The target is an RNA recognition motif (RRM) domain from a protein of the yeast Pichia. The site lies across two of its helices and the loops that follow them, a surface that mixes hydrophobic side chains, charged groups and exposed backbone.

The target sequence is: MSNSQKHYQMNQQQFPIVQLKNLSFNHASSDLFALMGQFGNIQEIRVGSASNVETRGQALVVYTTLKAASLAVEKLSGFNYHGRYLIVRMYTPEPHLWKELSENGTVSTQ

The starting design, a 63-residue minibinder, is: SWKETRKLIKAAFDEAVANYKANGIDPKSKSKKGELAKKFMLQWFKKNYGQRGLDFAKKAFAQ

Computed backbone of the complex, before any changes:
Amino acid sequence: MSNSQKHYQMNQQQFPIVQLKNLSFNHASSDLFALMGQFGNIQEIRVGSASNVETRGQALVVYTTLKAASLAVEKLSGFNYHGRYLIVRMYTPEPHLWKELSENGTVSTQ
Amino acid sequence: SWKETRKLIKAAFDEAVANYKANGIDPKSKSKKGELAKKFMLQWFKKNYGQRGLDFAKKAFAQ
């Protein structure tokens, strides 16, 4: 498969990544693994930094399967998590991020 | 269609437990992770299936 076809597939394909928004600032994010683990095997969770306006109150959950990510989105939409309604969406990563996740290229939490 | 709804609730319960175990979490254990998982499952079942779902899940955990 050519590099152009791989890039095109990323832009039109869903990935096993879920974005969480509207997370409470006053609760530890350590509970996310227990919340999100009911939908499938979790590869990793990246939590946004409270000091970063673009990522605060957010997290990315990387599952090992697309089915798990889809199930999480379906089942948790509007779920009340520590007093706030959770926003749960499928996430399309930039090519660089997906390469890191696929090759286990670890970055520190944000 | 209670029979159909109960089948969906049971399937969802069994699937959630299997998914937790794949993550190394036993929602029936007394560990901190297990009790958190159970708490989130009960909350989720009530939201998605109402009191019937909550009652089913509580009974399933008691067995």

Nothing here was measured in a lab: every structure and every outcome is a computed prediction.

The binder's first helix runs along the target's Ala34 to Ile42 and also reaches Lys67. Its second helix stretches from the target's Asp31 to the region around Lys75 and Phe79, with Ile25, in the binder's connecting loop, resting on the target's Phe33. Each variant makes one mutation in the running best, which at first is the starting design.

We begin on the binder's first helix, with asparagine 23 to glutamine. Asn23 hydrogen bonds to the target's backbone at Gly37, Gly40 and Ile42, and touches Phe33 and Asn41. Following this mutation, the complex is predicted to be far less stable. The variant cannot be placed on the target with any certainty. Glutamine keeps the amide but carries it one carbon farther out, probably too far for this pocket of backbone groups.

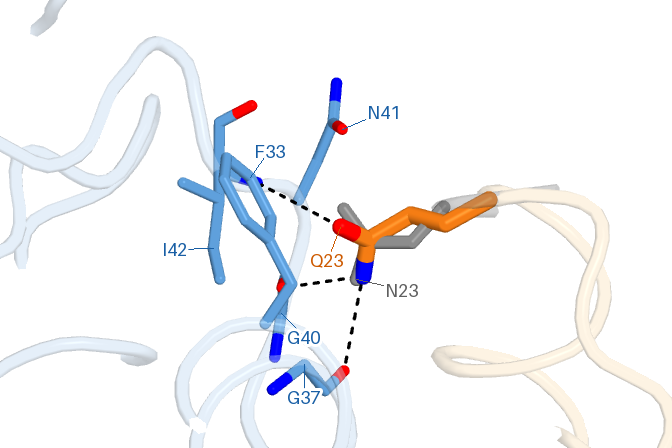
Asparagine 23 to glutamine beside the target's Gly37, Gly40 and Ile42, with the old side chain in gray, the new one in orange and target residues in blue. Dashes in these pictures mark polar contacts in a single prediction; the text follows the consensus of the predictions, so the two can differ.

On the second helix comes glutamine 43 to leucine. Gln43 lies against the target's Phe79 and hydrogen bonds to the backbone of Asn80. The predicted outcome for engagement of the target is a loss. Leucine still touches Phe79 but cannot make the hydrogen bond. The binder's Trp44 also trades its Phe79 contact and its bond to the Lys75 backbone for contact with Phe39. A branched, greasy side chain here may unsettle its neighbor.

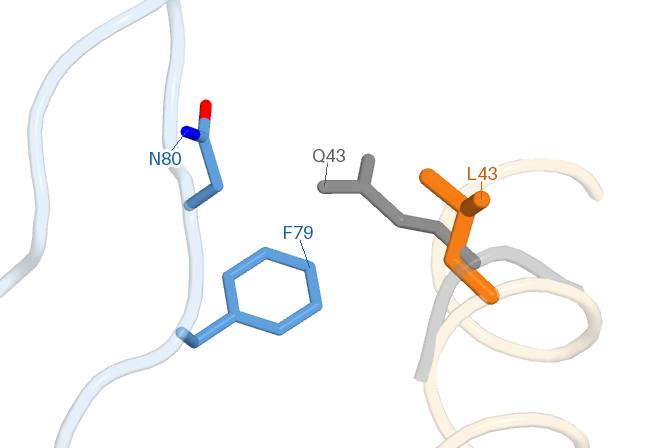
Glutamine 43 to leucine, with the target's Phe79 and Asn80.

Next is asparagine 23 to aspartate, at the residue bonded to the target's Gly37, Gly40 and Ile42. When it is introduced into the running best, predicted binding declines sharply. No reliable binding arrangement emerges. Aspartate matches asparagine in size, but it cannot donate a hydrogen bond and would likely be repelled by backbone carbonyls. Together with the glutamine result, this suggests that both length and chemistry matter.

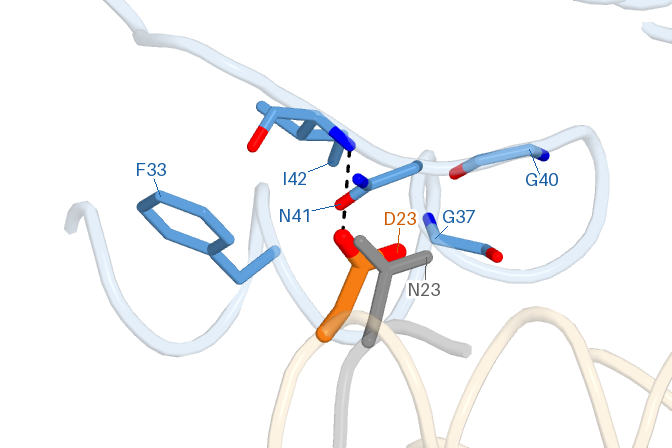
Asparagine 23 to aspartate, with the target's Phe33, Gly37 and Gly40 to Ile42.

One helical turn earlier is asparagine 19 to lysine. Asn19 sits against the target's Gln38, Phe39 and Gly40, bonding to the backbone of the first two. After this change, the modelled complex is much less stable. Lysine touches the same residues without the hydrogen bonds, and the salt bridge from the binder's Glu15 to the target's Lys67 disappears. A long, positive side chain may disturb that nearby charge pair.

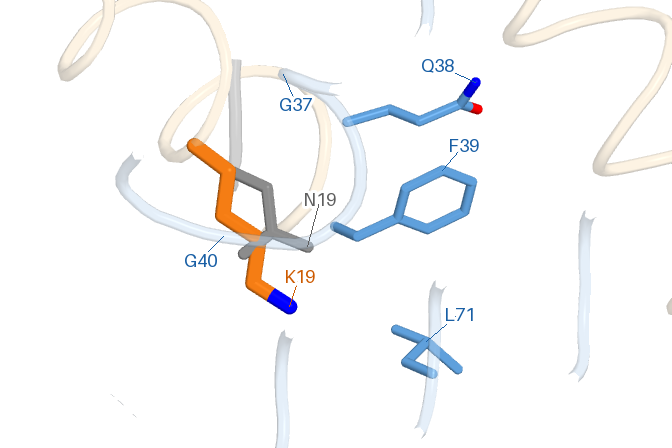
Asparagine 19 to lysine, with the target's Gly37 to Gly40 and Leu71.

Back on the second helix, we have phenylalanine 40 to asparagine. The ring contacts the target's Asp31, Ala34, Leu35 and Tyr81. The computed outcome is an improvement in engagement, and this variant becomes the running best. Asn40 keeps the Leu35 contact and hydrogen bonds to the backbone of Ala34. The binder's Tyr20 gains a backbone-to-backbone bond with Gly37, while its Asn23 shifts from touching Phe33 and Asn41 to touching Ile42. The smaller residue plausibly lets both helices settle into a better fit.

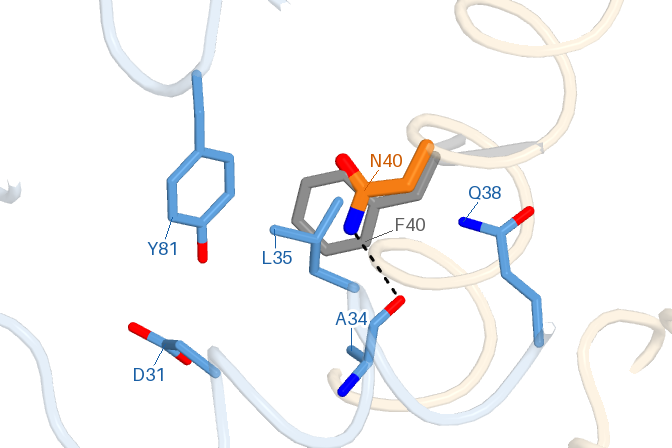
Phenylalanine 40 to asparagine, with the target's Asp31, Ala34, Leu35 and Tyr81.

The same position then goes from asparagine 40 to arginine, replacing the side chain that meets the target's Ala34 and Leu35. With arginine in the running best, predicted binding falls steeply. The new contacts look attractive: a salt bridge to Asp31, a hydrogen bond to His82, and packing against Ala34, Leu35 and Tyr81. But the bond to the Ala34 backbone goes, as do the binder's recent gains at Tyr20 and Asn23. Like phenylalanine, arginine may be too bulky to let the binder seat well, so Asn40 stays.

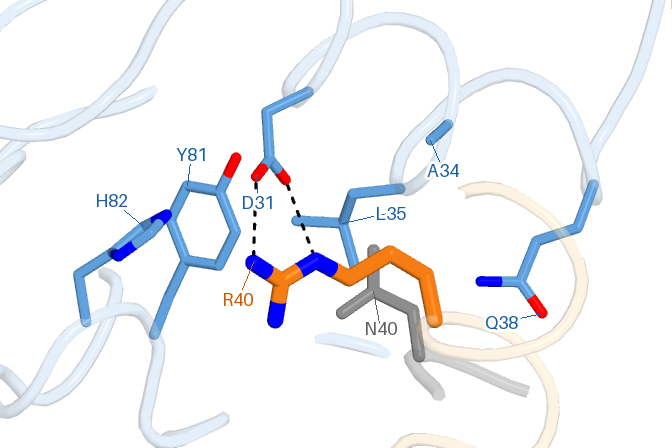
Asparagine 40 to arginine, with the target's Asp31, Ala34, Leu35, Tyr81 and His82.

Farther along that helix is asparagine 48 to glutamate. Asn48 only grazes the target's Lys75. Following the mutation, the complex is expected to be far less stable. The variant has no dependable placement on the target, even though an acid beside a lysine sounds favorable. The original light contact does not explain so large an effect.

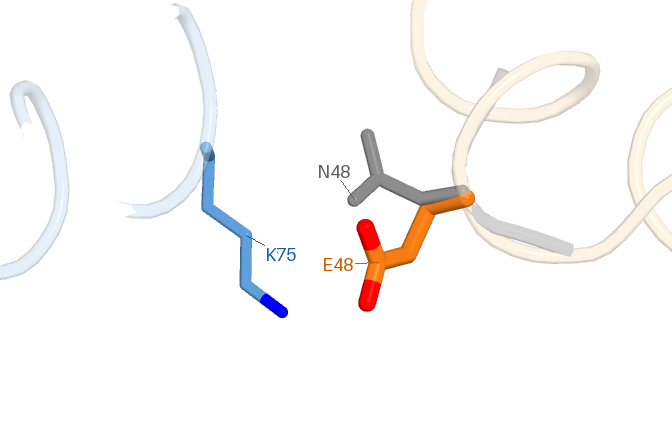
Asparagine 48 to glutamate near the target's Lys75, with the variant overlaid on the earlier design's pose.

Then comes tryptophan 44 to isoleucine. In the running best, Trp44 touches the target's Phe39 and Lys75 and bonds to the Lys75 backbone. The predicted result is better engagement of the target, and the mutation is carried forward alongside Asn40. Ile44 nestles against Leu76 and Phe79. The binder's Asn48 now sits against Lys75, its Tyr49 hydrogen bonds to Lys75, and its Tyr20 bonds to Gln38, though Gln43 loses its bond to Asn80. A compact hydrophobic side chain seems to fit this patch while letting its neighbors move in.

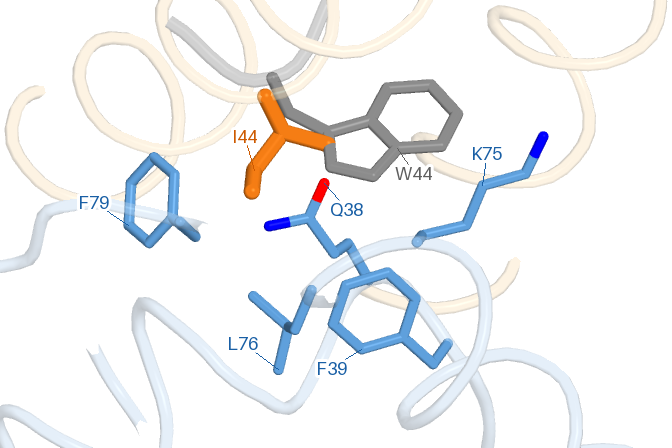
Tryptophan 44 to isoleucine, with the target's Phe39, Lys75, Leu76 and Phe79.

Near the start of the second helix is leucine 36 to valine. Leu36 contacts the target's Asp31 and Ala34. When valine is introduced, predicted binding holds roughly steady, and the running best keeps its leucine. The shorter side chain reaches Ala34 alone, which suggests that the Asp31 contact adds little.

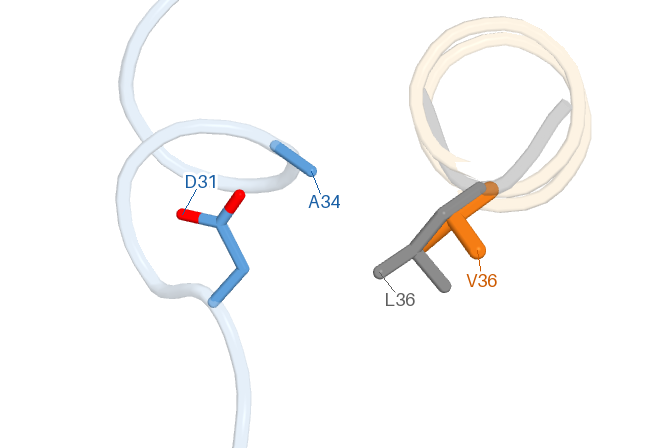
Leucine 36 to valine, with the target's Asp31 and Ala34.

On the first helix, the next mutation is tyrosine 20 to phenylalanine. Tyr20 lies over the target's Ala34, Gly37 and Gln38, with hydrogen bonds to Gln38 and the Ala34 backbone, plus its own backbone's bond to Gly37. The modelled complex comes out about equally stable, so tyrosine stays. Phenylalanine preserves the packing and the Gly37 bond but drops the other bonds, while the binder's Ala37 moves against Ala34. The ring appears to matter more than the hydroxyl.

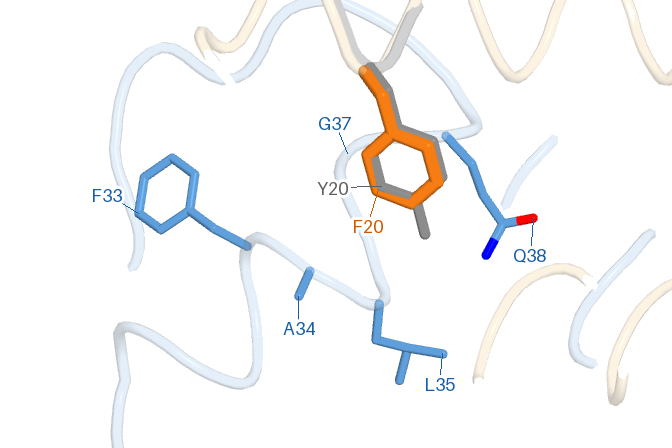
Tyrosine 20 to phenylalanine, with the target's Ala34, Gly37 and Gln38.

Now take alanine 37 to leucine, on the binder's second helix. Ala37 just brushes the target's Ala34. The outcome for engagement is a large predicted loss. Leucine makes fuller contact with Ala34, but the binder's Asn23 no longer touches the target's Ile42. The added bulk may act as a wedge where the two proteins have little room between them.

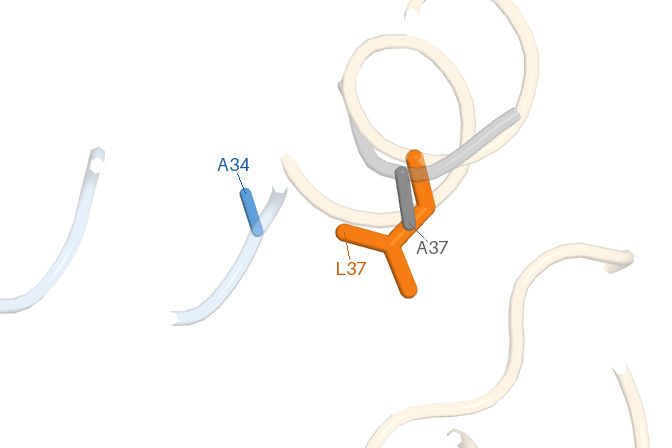
Alanine 37 to leucine, with the target's Ala34.

Lysine 47 to asparagine follows. Lys47 stretches along the target's Ser77, Gly78 and Phe79 and bonds to the Ser77 backbone. With this mutation in place, binding is expected to stay about the same, and the running best is unchanged. Asparagine keeps the hydrogen bond but gives up the packing, while the binder's Gln43 regains its bond to Asn80. Those changes may offset each other.

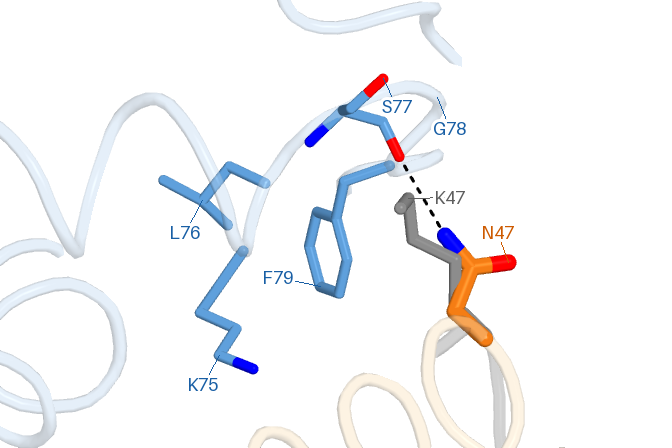
Lysine 47 to asparagine, with the target's Lys75 to Phe79.

Asparagine 19 to lysine comes up again, now in a binder carrying Asn40 and Ile44. Here Asn19 touches the target's Gln38, Phe39 and Gly40 and bonds to the Gln38 backbone. Following the swap, the computed complex is far less stable. Lysine does find a hydrogen bond, to the Phe39 backbone, but the binder loses its Glu15 bridge to Lys67, its Tyr20 bond to Gly37 and its Asn23 contact with Ile42. The salt bridge breaks in both backgrounds, making it a likely part of the cost.

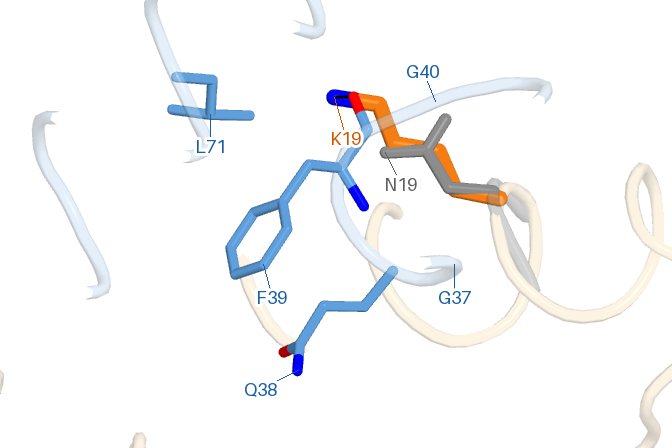
Asparagine 19 to lysine, with the target's Gln38, Phe39, Gly40 and Leu71.

Another turn back along the first helix is glutamate 15 to arginine. Glu15 is the binder's half of the salt bridge with the target's Lys67. The predicted outcome is a heavy loss of engagement. Arginine only skims Gln38 and Leu71. Reversing the charge removes the attraction to Lys67 and probably replaces it with repulsion.

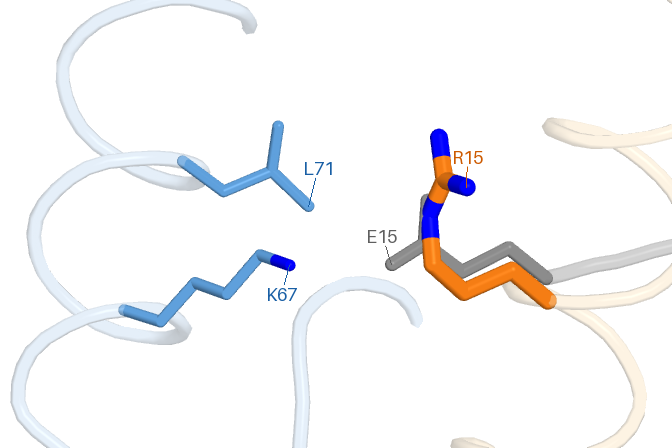
Glutamate 15 to arginine, with the target's Lys67 and Leu71.

On the second helix, we turn to tyrosine 49 to phenylalanine. Tyr49 hydrogen bonds to the target's Lys75. When phenylalanine is introduced, modelled binding is essentially level, and tyrosine is retained. Without its hydroxyl, the ring hardly reaches Lys75. That bond seems dispensable, perhaps because water can serve an exposed lysine just as well.

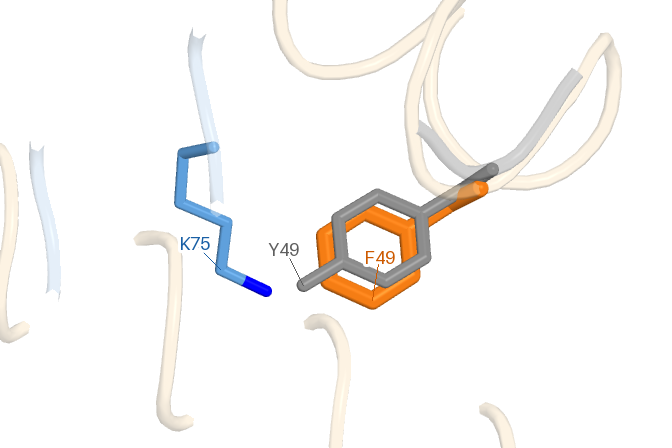
Tyrosine 49 to phenylalanine, with the target's Lys75.

The same helix also receives glutamine 43 to glutamate. In the running best, Gln43 simply rests against the target's Phe79. After the mutation, the complex is predicted to be about as stable as before, so glutamine remains. Glutamate keeps the contact. The position appears to accept a polar side chain of this shape, charged or not, whereas leucine fared worse in the starting design.

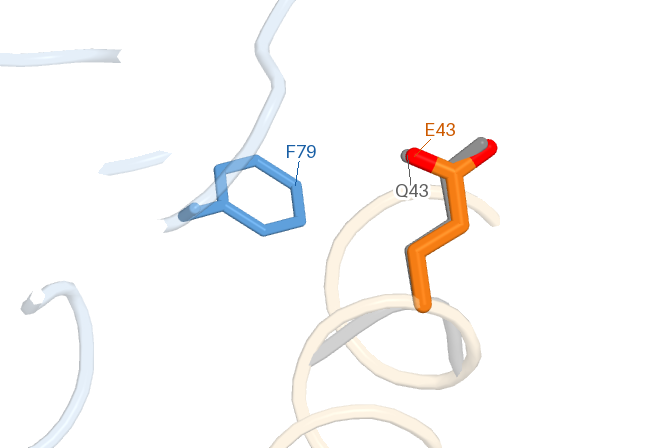
Glutamine 43 to glutamate, with the target's Phe79.

The best design overall carries two mutations, phenylalanine 40 to asparagine and tryptophan 44 to isoleucine. It is predicted to bind far better than the starting design, and its interface is modelled with confidence.

Its sequence is: SWKETRKLIKAAFDEAVANYKANGIDPKSKSKKGELAKKNMLQIFKKNYGQRGLDFAKKAFAQ

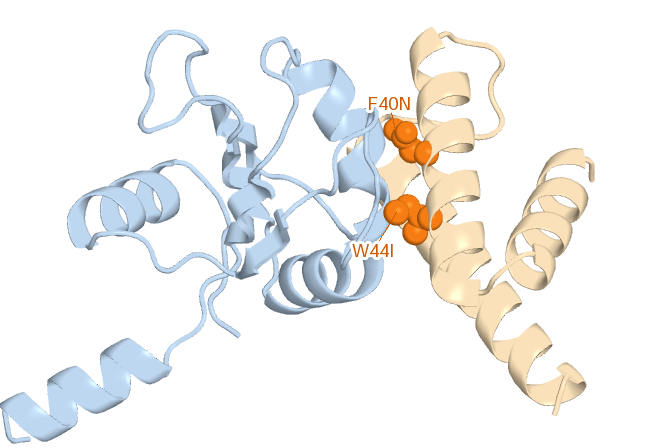
The whole final complex, with the target in pale blue, the binder in pale orange and the side chains that differ from the start as orange spheres.

So what does this target want? On the binder's first helix, the predictions favor an acid at position 15 to pair with the target's Lys67, and asparagines at 19 and 23 to bond with the backbone between the target's Gly37 and Ile42. An aromatic ring at 20, with or without a hydroxyl, covers the target's Ala34 to Gln38. On the second helix, they favor compact residues: alanine at 37, asparagine at 40 beside the target's Ala34 and Leu35, and isoleucine at 44 against Leu76 and Phe79. Binder positions 36, 47 and 49 tolerate the changes tried, and 43 takes glutamine or glutamate.

The predictions argue against positive charge at binder positions 15 and 19, a longer or acidic side chain at 23, leucine at 43 and glutamate at 48. They also argue against bulk at 37, 40 and 44, where a side chain that touches more of the target can still leave the binder as a whole fitting less well.